Recognition of a Streptomyces PE-PGRS family protein by a minibinder

A tyrosine lies exposed on a strand of the target, a PE-PGRS family protein from Streptomyces, offering a ring for packing and a hydroxyl for hydrogen bonding. The site also includes acidic residues and several arginines, and its designed partner is a minibinder of 94 residues. All structures and binding effects described here are inferred by computation, not observed.

Target sequence: MGDLYPDVVASGGLGAAVREAARWRGRDVGVPDWATEDVTVETTRGYVSVDPSDEERLFRVRVHIPGFAWEIGATDDLGLLVDVIAAWRDGVPLDVLAEEFAFLELEEFAGALDRGEPTAAQWTDLLSSDSGPGDLLRRLHSDEVLRNMFPTVTHGAVRLRVDPLNRASRQVLVHDLREGRYEVLRPGTAWAEVSAEDLVPHLRAALDEDR

Starting binder: GRVKSAKFKAAGEEIDLNSYEKIMDFMSRNAAERRKVVALVRKALDEGEDIIVDLDGEDHPVDEEAKEEMEKMDGGDLVQYIDDLFEELADMLE

Here is the predicted structure of the unmutated complex.
Amino acid sequence: MGDLYPDVVASGGLGAAVREAARWRGRDVGVPDWATEDVTVETTRGYVSVDPSDEERLFRVRVHIPGFAWEIGATDDLGLLVDVIAAWRDGVPLDVLAEEFAFLELEEFAGALDRGEPTAAQWTDLLSSDSGPGDLLRRLHSDEVLRNMFPTVTHGAVRLRVDPLNRASRQVLVHDLREGRYEVLRPGTAWAEVSAEDLVPHLRAALDEDR
Amino acid sequence: GRVKSAKFKAAGEEIDLNSYEKIMDFMSRNAAERRKVVALVRKALDEGEDIIVDLDGEDHPVDEEAKEEMEKMDGGDLVQYIDDLFEELADMLE
């Protein structure tokens, strides 16, 4: 942090610096008083975080959703950083943001959202991984309904949810029990054990019950 | 069943994680409380204190390797890590 970020050091940390700069600019960016070292700002379209470069003065702006993150641009200017975070938090449309902030690279992010692409990009990433539950992922992805749900993997279990921006949206969790057996859960209900051939029909029925 | 109760303990504070609905509500709507959890985790890491998941009254401290990885995370990554952990705990509740 040292020589590259003297203003951040003088403020007592990145969170403190952003909060102070926001105050000077009359903006509200949602960095609480107790958050001195980090910038993480919740918005209706994911979390915004700031990752300062170790090699040069550059504030990288990232957006996070459950299981996925994009770098959407970078600036060396703390004032512009505050302005873009505030605009993002306020829900400014992506095409307006791209016009107002030349340092943003929103085409990939916007394209992903428009195509349902946090979901499609996440499937592509998970299916290309050698370390995940590949057979289970391929089975789920083969179904036209389930492949439109956002997938995440934790400890070999696969979670599918309908809204990539909302962890509480309709979802199912699948554990591979081996030998063609699966344990399935609609959170808040009892676990069920199913065979491989019943897995997709069971999951689709469970999701319909949530409607 | 899995467990009947869970608590998250860091920096001398406790958070009751006693139902799926409460955990999901915490993760979906109460942003200020979620950020306070990240700050508690940062404080525990800075002070070399344990971060503990209590399952049915039994303490399960986060191991040192996991704490080292959490120290390297930026704030956004740490929020996602904690949210993922709470989601896992919600799956474990009866």

The binder meets that tyrosine, Tyr47, with its second and fourth helices. Each mutant carries substitutions in the binder and is compared with the incumbent, the best design so far.

The first mutant combines Gly76Pro, Asp83Gln and Asp91Thr in helix 4. The Gly76 backbone hydrogen-bonds to target Thr40, Asp83 bonds to target Tyr47 and touches Arg167, and Asp91 pairs with target Arg159 beside Leu173. The mutant is predicted to be by far the weaker binder. It has no reliable modelled placement; proline may disturb the backbone bond, but the three effects cannot be separated.

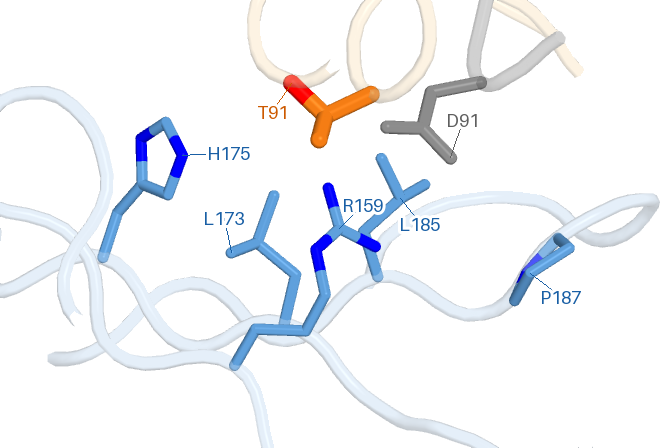
Asp91Thr, with the old side chain in gray, the new one in orange, and target residues including Arg159, Leu173 and Leu185 in blue. Here and below, any dashes link polar atoms that lie close in one sampled model; the text follows the consensus of the predictions, so the two can differ.

Asp77Pro replaces a helix 4 residue that forms a salt bridge with target Arg62. Computed binding strength is far lower than for the incumbent, and no dependable complex emerges. Proline removes both the charge and the backbone amide hydrogen, and either loss could matter.

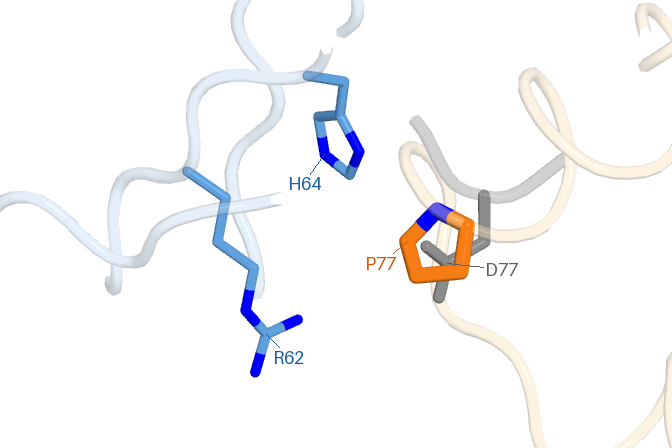
Asp77Pro beside target Arg62 and His64.

Met24Ile, Arg42Glu and Gln80Tyr alter helices 1, 2 and 4, respectively. Met24 grazes target Arg167, Arg42 pairs with target Asp38, and Gln80 hydrogen-bonds to target His64 and the Ile65 backbone. Predicted binding drops steeply, leaving the new contacts uncertain. Charge reversal beside Asp38 and a bulky ring beside His64 are both plausible causes.

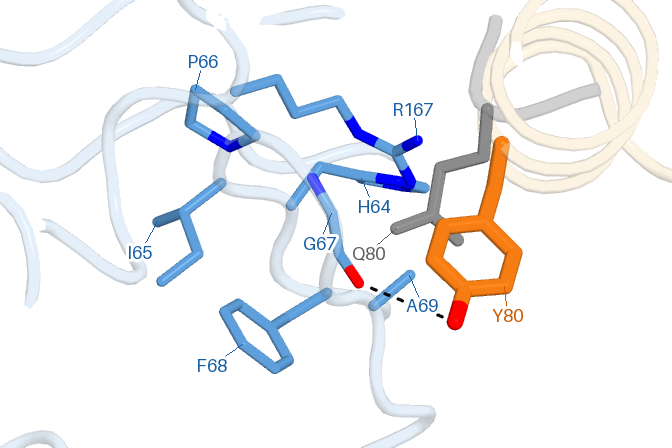
Gln80Tyr with target His64 through Ala69 and Arg167.

Glu88Asn shortens and neutralizes a helix 4 side chain resting against target Thr154 and His155. The mutant is modelled as neither stronger nor weaker, so the starting design stays. Asn88 only brushes those residues, while binder Asp83 loses its bond to target Tyr47 and binder Asp91 gains contact with target Leu185. The glutamate's packing appears dispensable.

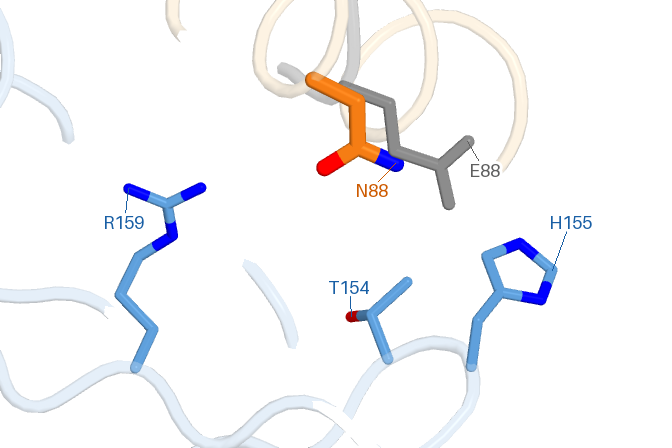
Glu88Asn near target Thr154, His155 and Arg159.

Tyr20Arg, Asp59Glu and Gly76Phe come together. Tyr20 in helix 1 lies against target Pro187, Asp59 in strand 4 has no lasting target contact, and Gly76 bonds to target Thr40. Expected binding strength is far below the incumbent's. Without a trustworthy complex, lost packing at position 20 cannot be distinguished from crowding at 76.

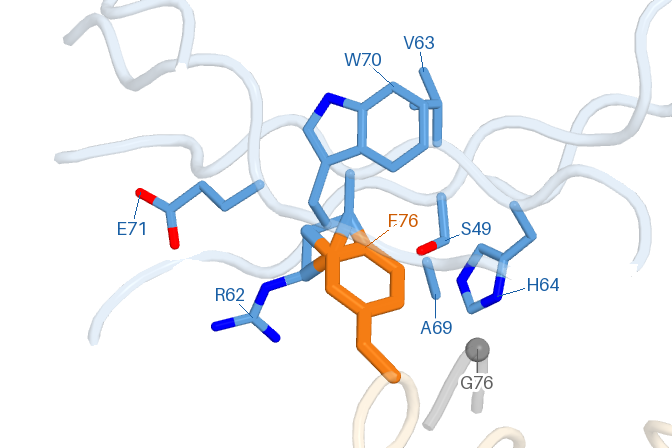
Gly76Phe among target residues including Ser49, Arg62 and His64.

Ala31Val adds two methyl groups to a helix 2 residue that touches target Glu42. Predicted binding rises sharply, and this mutant becomes the incumbent. Val31 contacts target Thr40, Val41, Glu42 and Tyr47, and its backbone hydrogen-bonds to Glu42. The branched side chain probably fills space that alanine left open, outweighing binder Arg34's loss of contact with Glu42 and Tyr47.

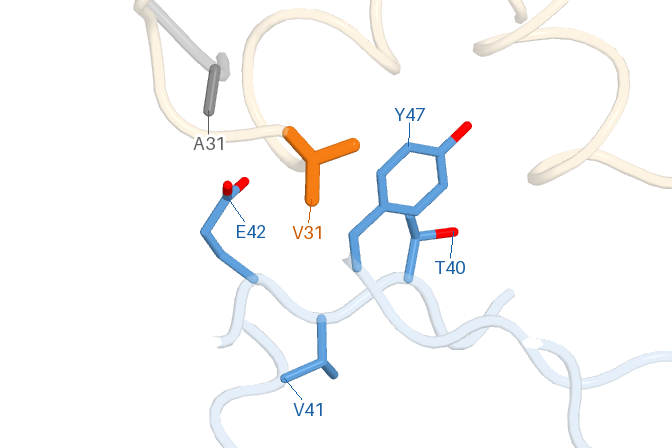
Ala31Val with target Thr40, Val41, Glu42 and Tyr47, the old binder superimposed on the new pose.

Gly76Phe is now made alone, at a glycine whose backbone bonds to target Tyr47 in the new incumbent. This mutant is computed to be much the weaker binder. It finds no convincing placement, which suggests that this end of helix 4 sits too close to the target to admit a ring.

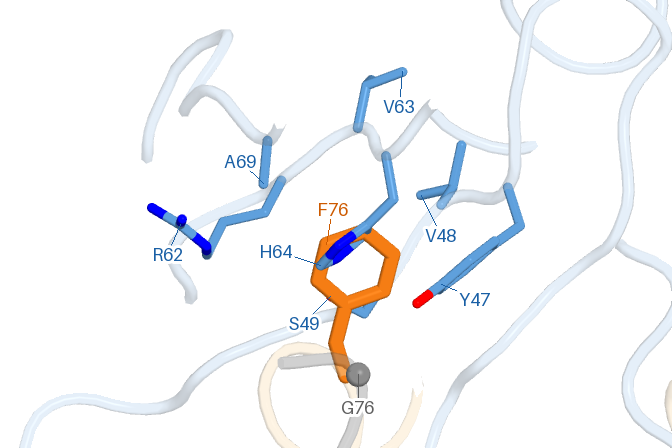
Gly76Phe overlaid on the earlier design's pose, near target Tyr47, Ser49, Arg62 and His64.

Ala32Arg, Glu88Met and Asp91Ala span helices 2 and 4. Ala32 touches target Pro32 and Trp34, Glu88 now bonds to target His155, and Asp91 pairs with target Arg159 while contacting Leu173, Leu185 and Trp191. Modelled binding strength is far lower, and the complex is poorly defined. A lost salt bridge or an arginine crowding Trp34 could be responsible, but neither is isolated.

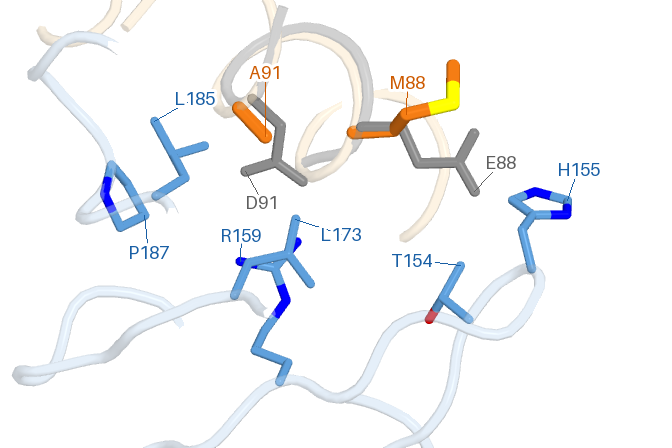
Asp91Ala and Glu88Met overlaid on the earlier design's pose, near target His155, Arg159 and Leu173.

Met27Leu, Asp74Ser and Val79Leu change three contacts. Met27 in helix 1 lies against target Arg167, loop residue Asp74 sits by the like-charged target Asp51, and Val79 in helix 4 touches target Tyr47. Predicted binding goes up, and all three are carried forward. Each new residue keeps its predecessor's partner. Relief of repulsion at position 74 may contribute, although binder Asp77 now approaches Asp51 and the leucines may also help.

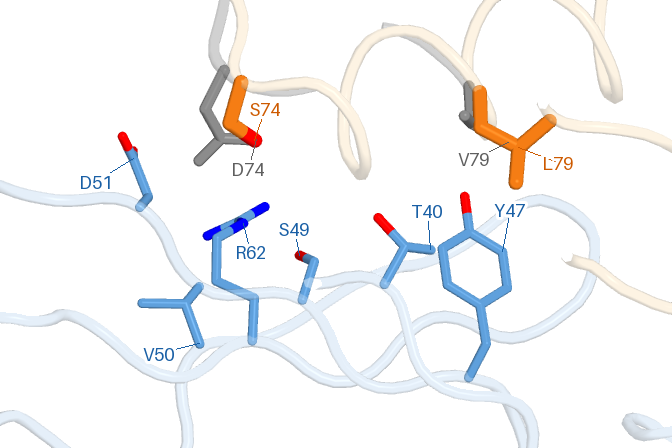
Asp74Ser and Val79Leu with target residues including Tyr47, Asp51 and Arg62.

Asp91Glu lengthens the helix 4 acid that pairs with target Arg159, touches Leu173 and Leu185, and bonds through its backbone to Trp191. The mutant is predicted to be the weaker binder. Glu91 keeps all these interactions, and binder Arg35 gains a bond to target Thr40, so the contacts do not explain the decline.

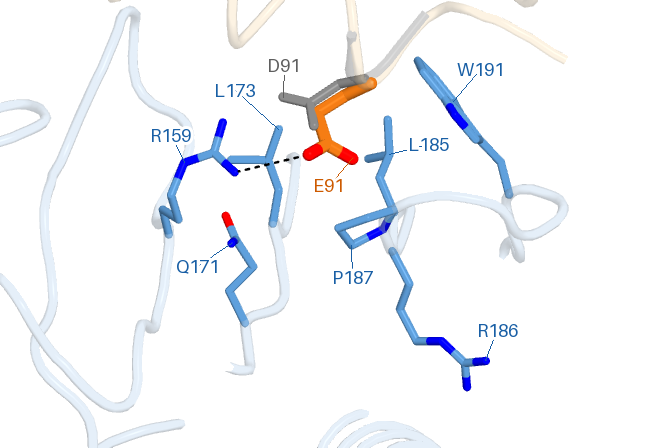
Asp91Glu near target Arg159, Leu173, Leu185 and Trp191.

Leu27Arg puts a charge where helix 1 rests against target Arg167. Computed binding strength falls far below the incumbent's. Arg27 still touches Arg167, bringing two positive groups together, and binder Val31 loses its backbone bond to target Glu42. Repulsion is the likely cause, since neutral methionine and leucine are both accommodated here.

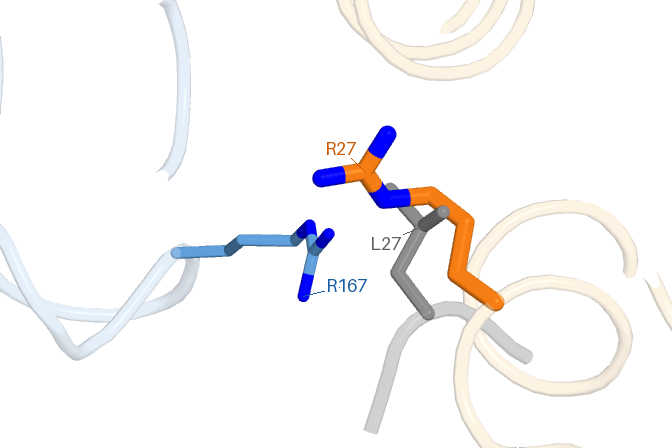
Leu27Arg beside target Arg167.

Gly76Phe is made in the present incumbent, where the glycine backbone still bonds to target Tyr47. Predicted binding goes down sharply. The ring is now modelled against target Thr40, Tyr47, Ser49 and His64, but binder Ser74, Asp77 and Leu79 lose their packing against target Asp51, Arg62 and Tyr47, respectively. It seems to gain its contacts by prying its neighbors away.

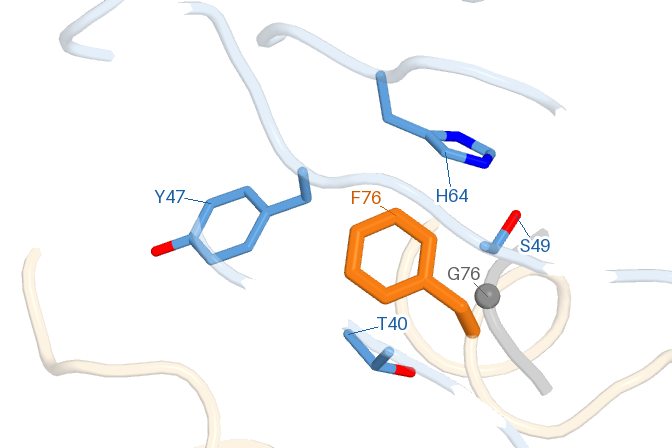
Gly76Phe with target Thr40, Tyr47, Ser49 and His64.

Ala32Gly removes a helix 2 methyl group that touches target Trp34. The mutant is expected to bind about as well as the incumbent, and alanine is retained. Glycine scarcely reaches the tryptophan, so this contact probably contributes little.

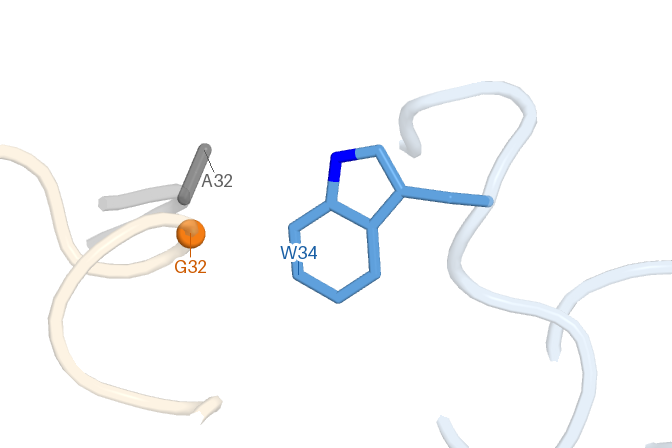
Ala32Gly beside target Trp34.

Asp84Tyr replaces a helix 4 acid that pairs with target Arg167 and bonds to the backbone of target Gly67. Modelled binding strength is lower than for the incumbent. Tyr84 lies against target Thr154 and His155 instead, and a bulky ring may suit this position less well than a compact polar group.

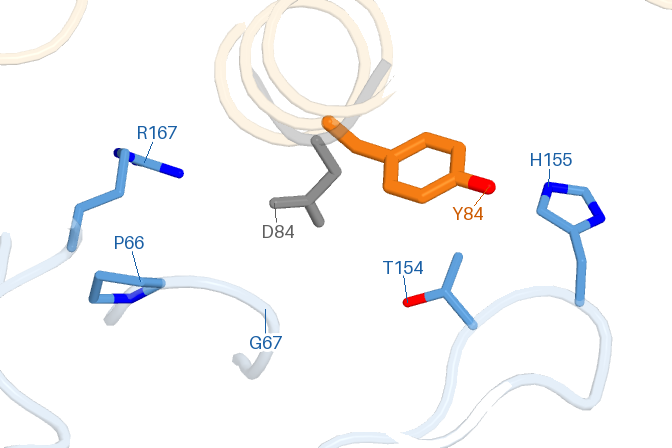
Asp84Tyr near target Gly67, Thr154, His155 and Arg167.

Arg35Met removes the charge from a helix 2 residue that touches target Trp34 and forms a salt bridge with target Asp38. Predicted binding goes up, and the mutant becomes the incumbent. Met35 settles against target Asp38 and Thr40. Exposed salt bridges often yield little because water competes for both partners, so close packing by a neutral chain may be worth more.

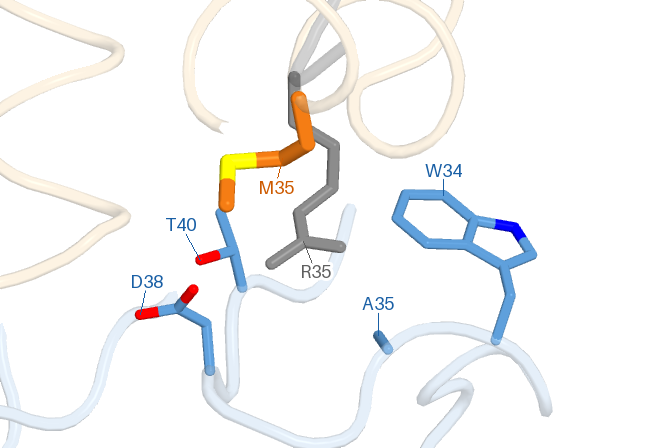
Arg35Met near target Trp34, Asp38 and Thr40.

Ser74Ala, Leu79Val and Asp84Gln alter residues that meet target Asp51, Tyr47 and Arg167, respectively. The mutant is computed to be neither stronger nor weaker, and the incumbent stands. Ala74 and Val79 keep their partners, while Gln84 gives up the salt bridge and only skims the target. Binder Asn30 and Gln80 gain contacts with target Glu42 and Phe68, respectively. Unless these changes mask a loss, the bridge is dispensable, which would point to bulk as the difficulty with Tyr84.

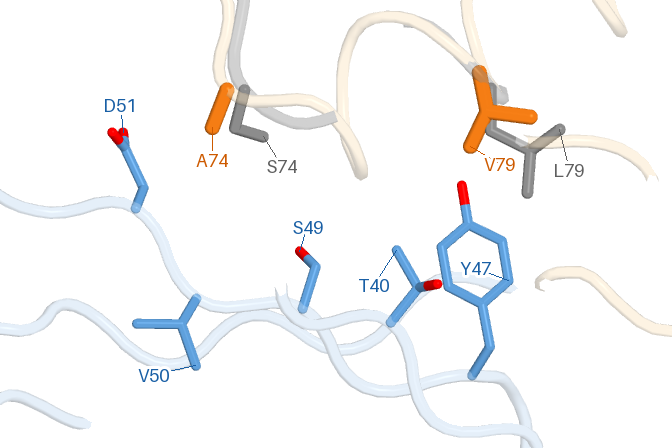
Ser74Ala and Leu79Val near target Thr40, Tyr47 and Asp51.

The best design overall carries Met27Leu, Ala31Val, Arg35Met, Asp74Ser and Val79Leu. It is predicted to bind far better than the start, with a confidently modelled interface.

Final binder: GRVKSAKFKAAGEEIDLNSYEKIMDFLSRNVAERMKVVALVRKALDEGEDIIVDLDGEDHPVDEEAKEEMEKMSGGDLLQYIDDLFEELADMLE

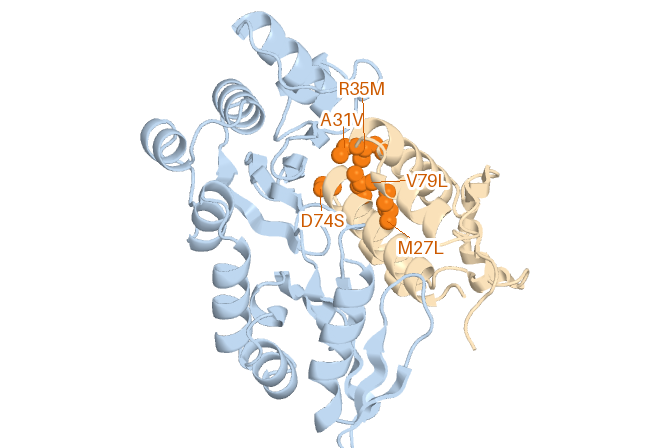
The final complex, with the target in pale blue, the binder in pale orange and side chains that differ from the start as orange spheres.

The predictions favor a binder that covers the region around target Thr40 and Tyr47 with moderately sized nonpolar side chains: valine at 31, methionine at 35, and leucine or valine at 79. Glycine at 76 appears to let helix 4 approach closely. The favored designs also place a small neutral residue at 74 beside target Asp51 and an uncharged chain at 27 against target Arg167.

Around this core they retain polar partners, not all tested singly: binder Arg42 for target Asp38, Asp77 for target Arg62, Gln80 for target His64, Glu87 for target Arg159, Arg161 and Arg167, and aspartate rather than glutamate at 91 for target Arg159. The predictions weigh against bulk at binder position 76, proline at 77, positive charge at 27 and tyrosine at 84.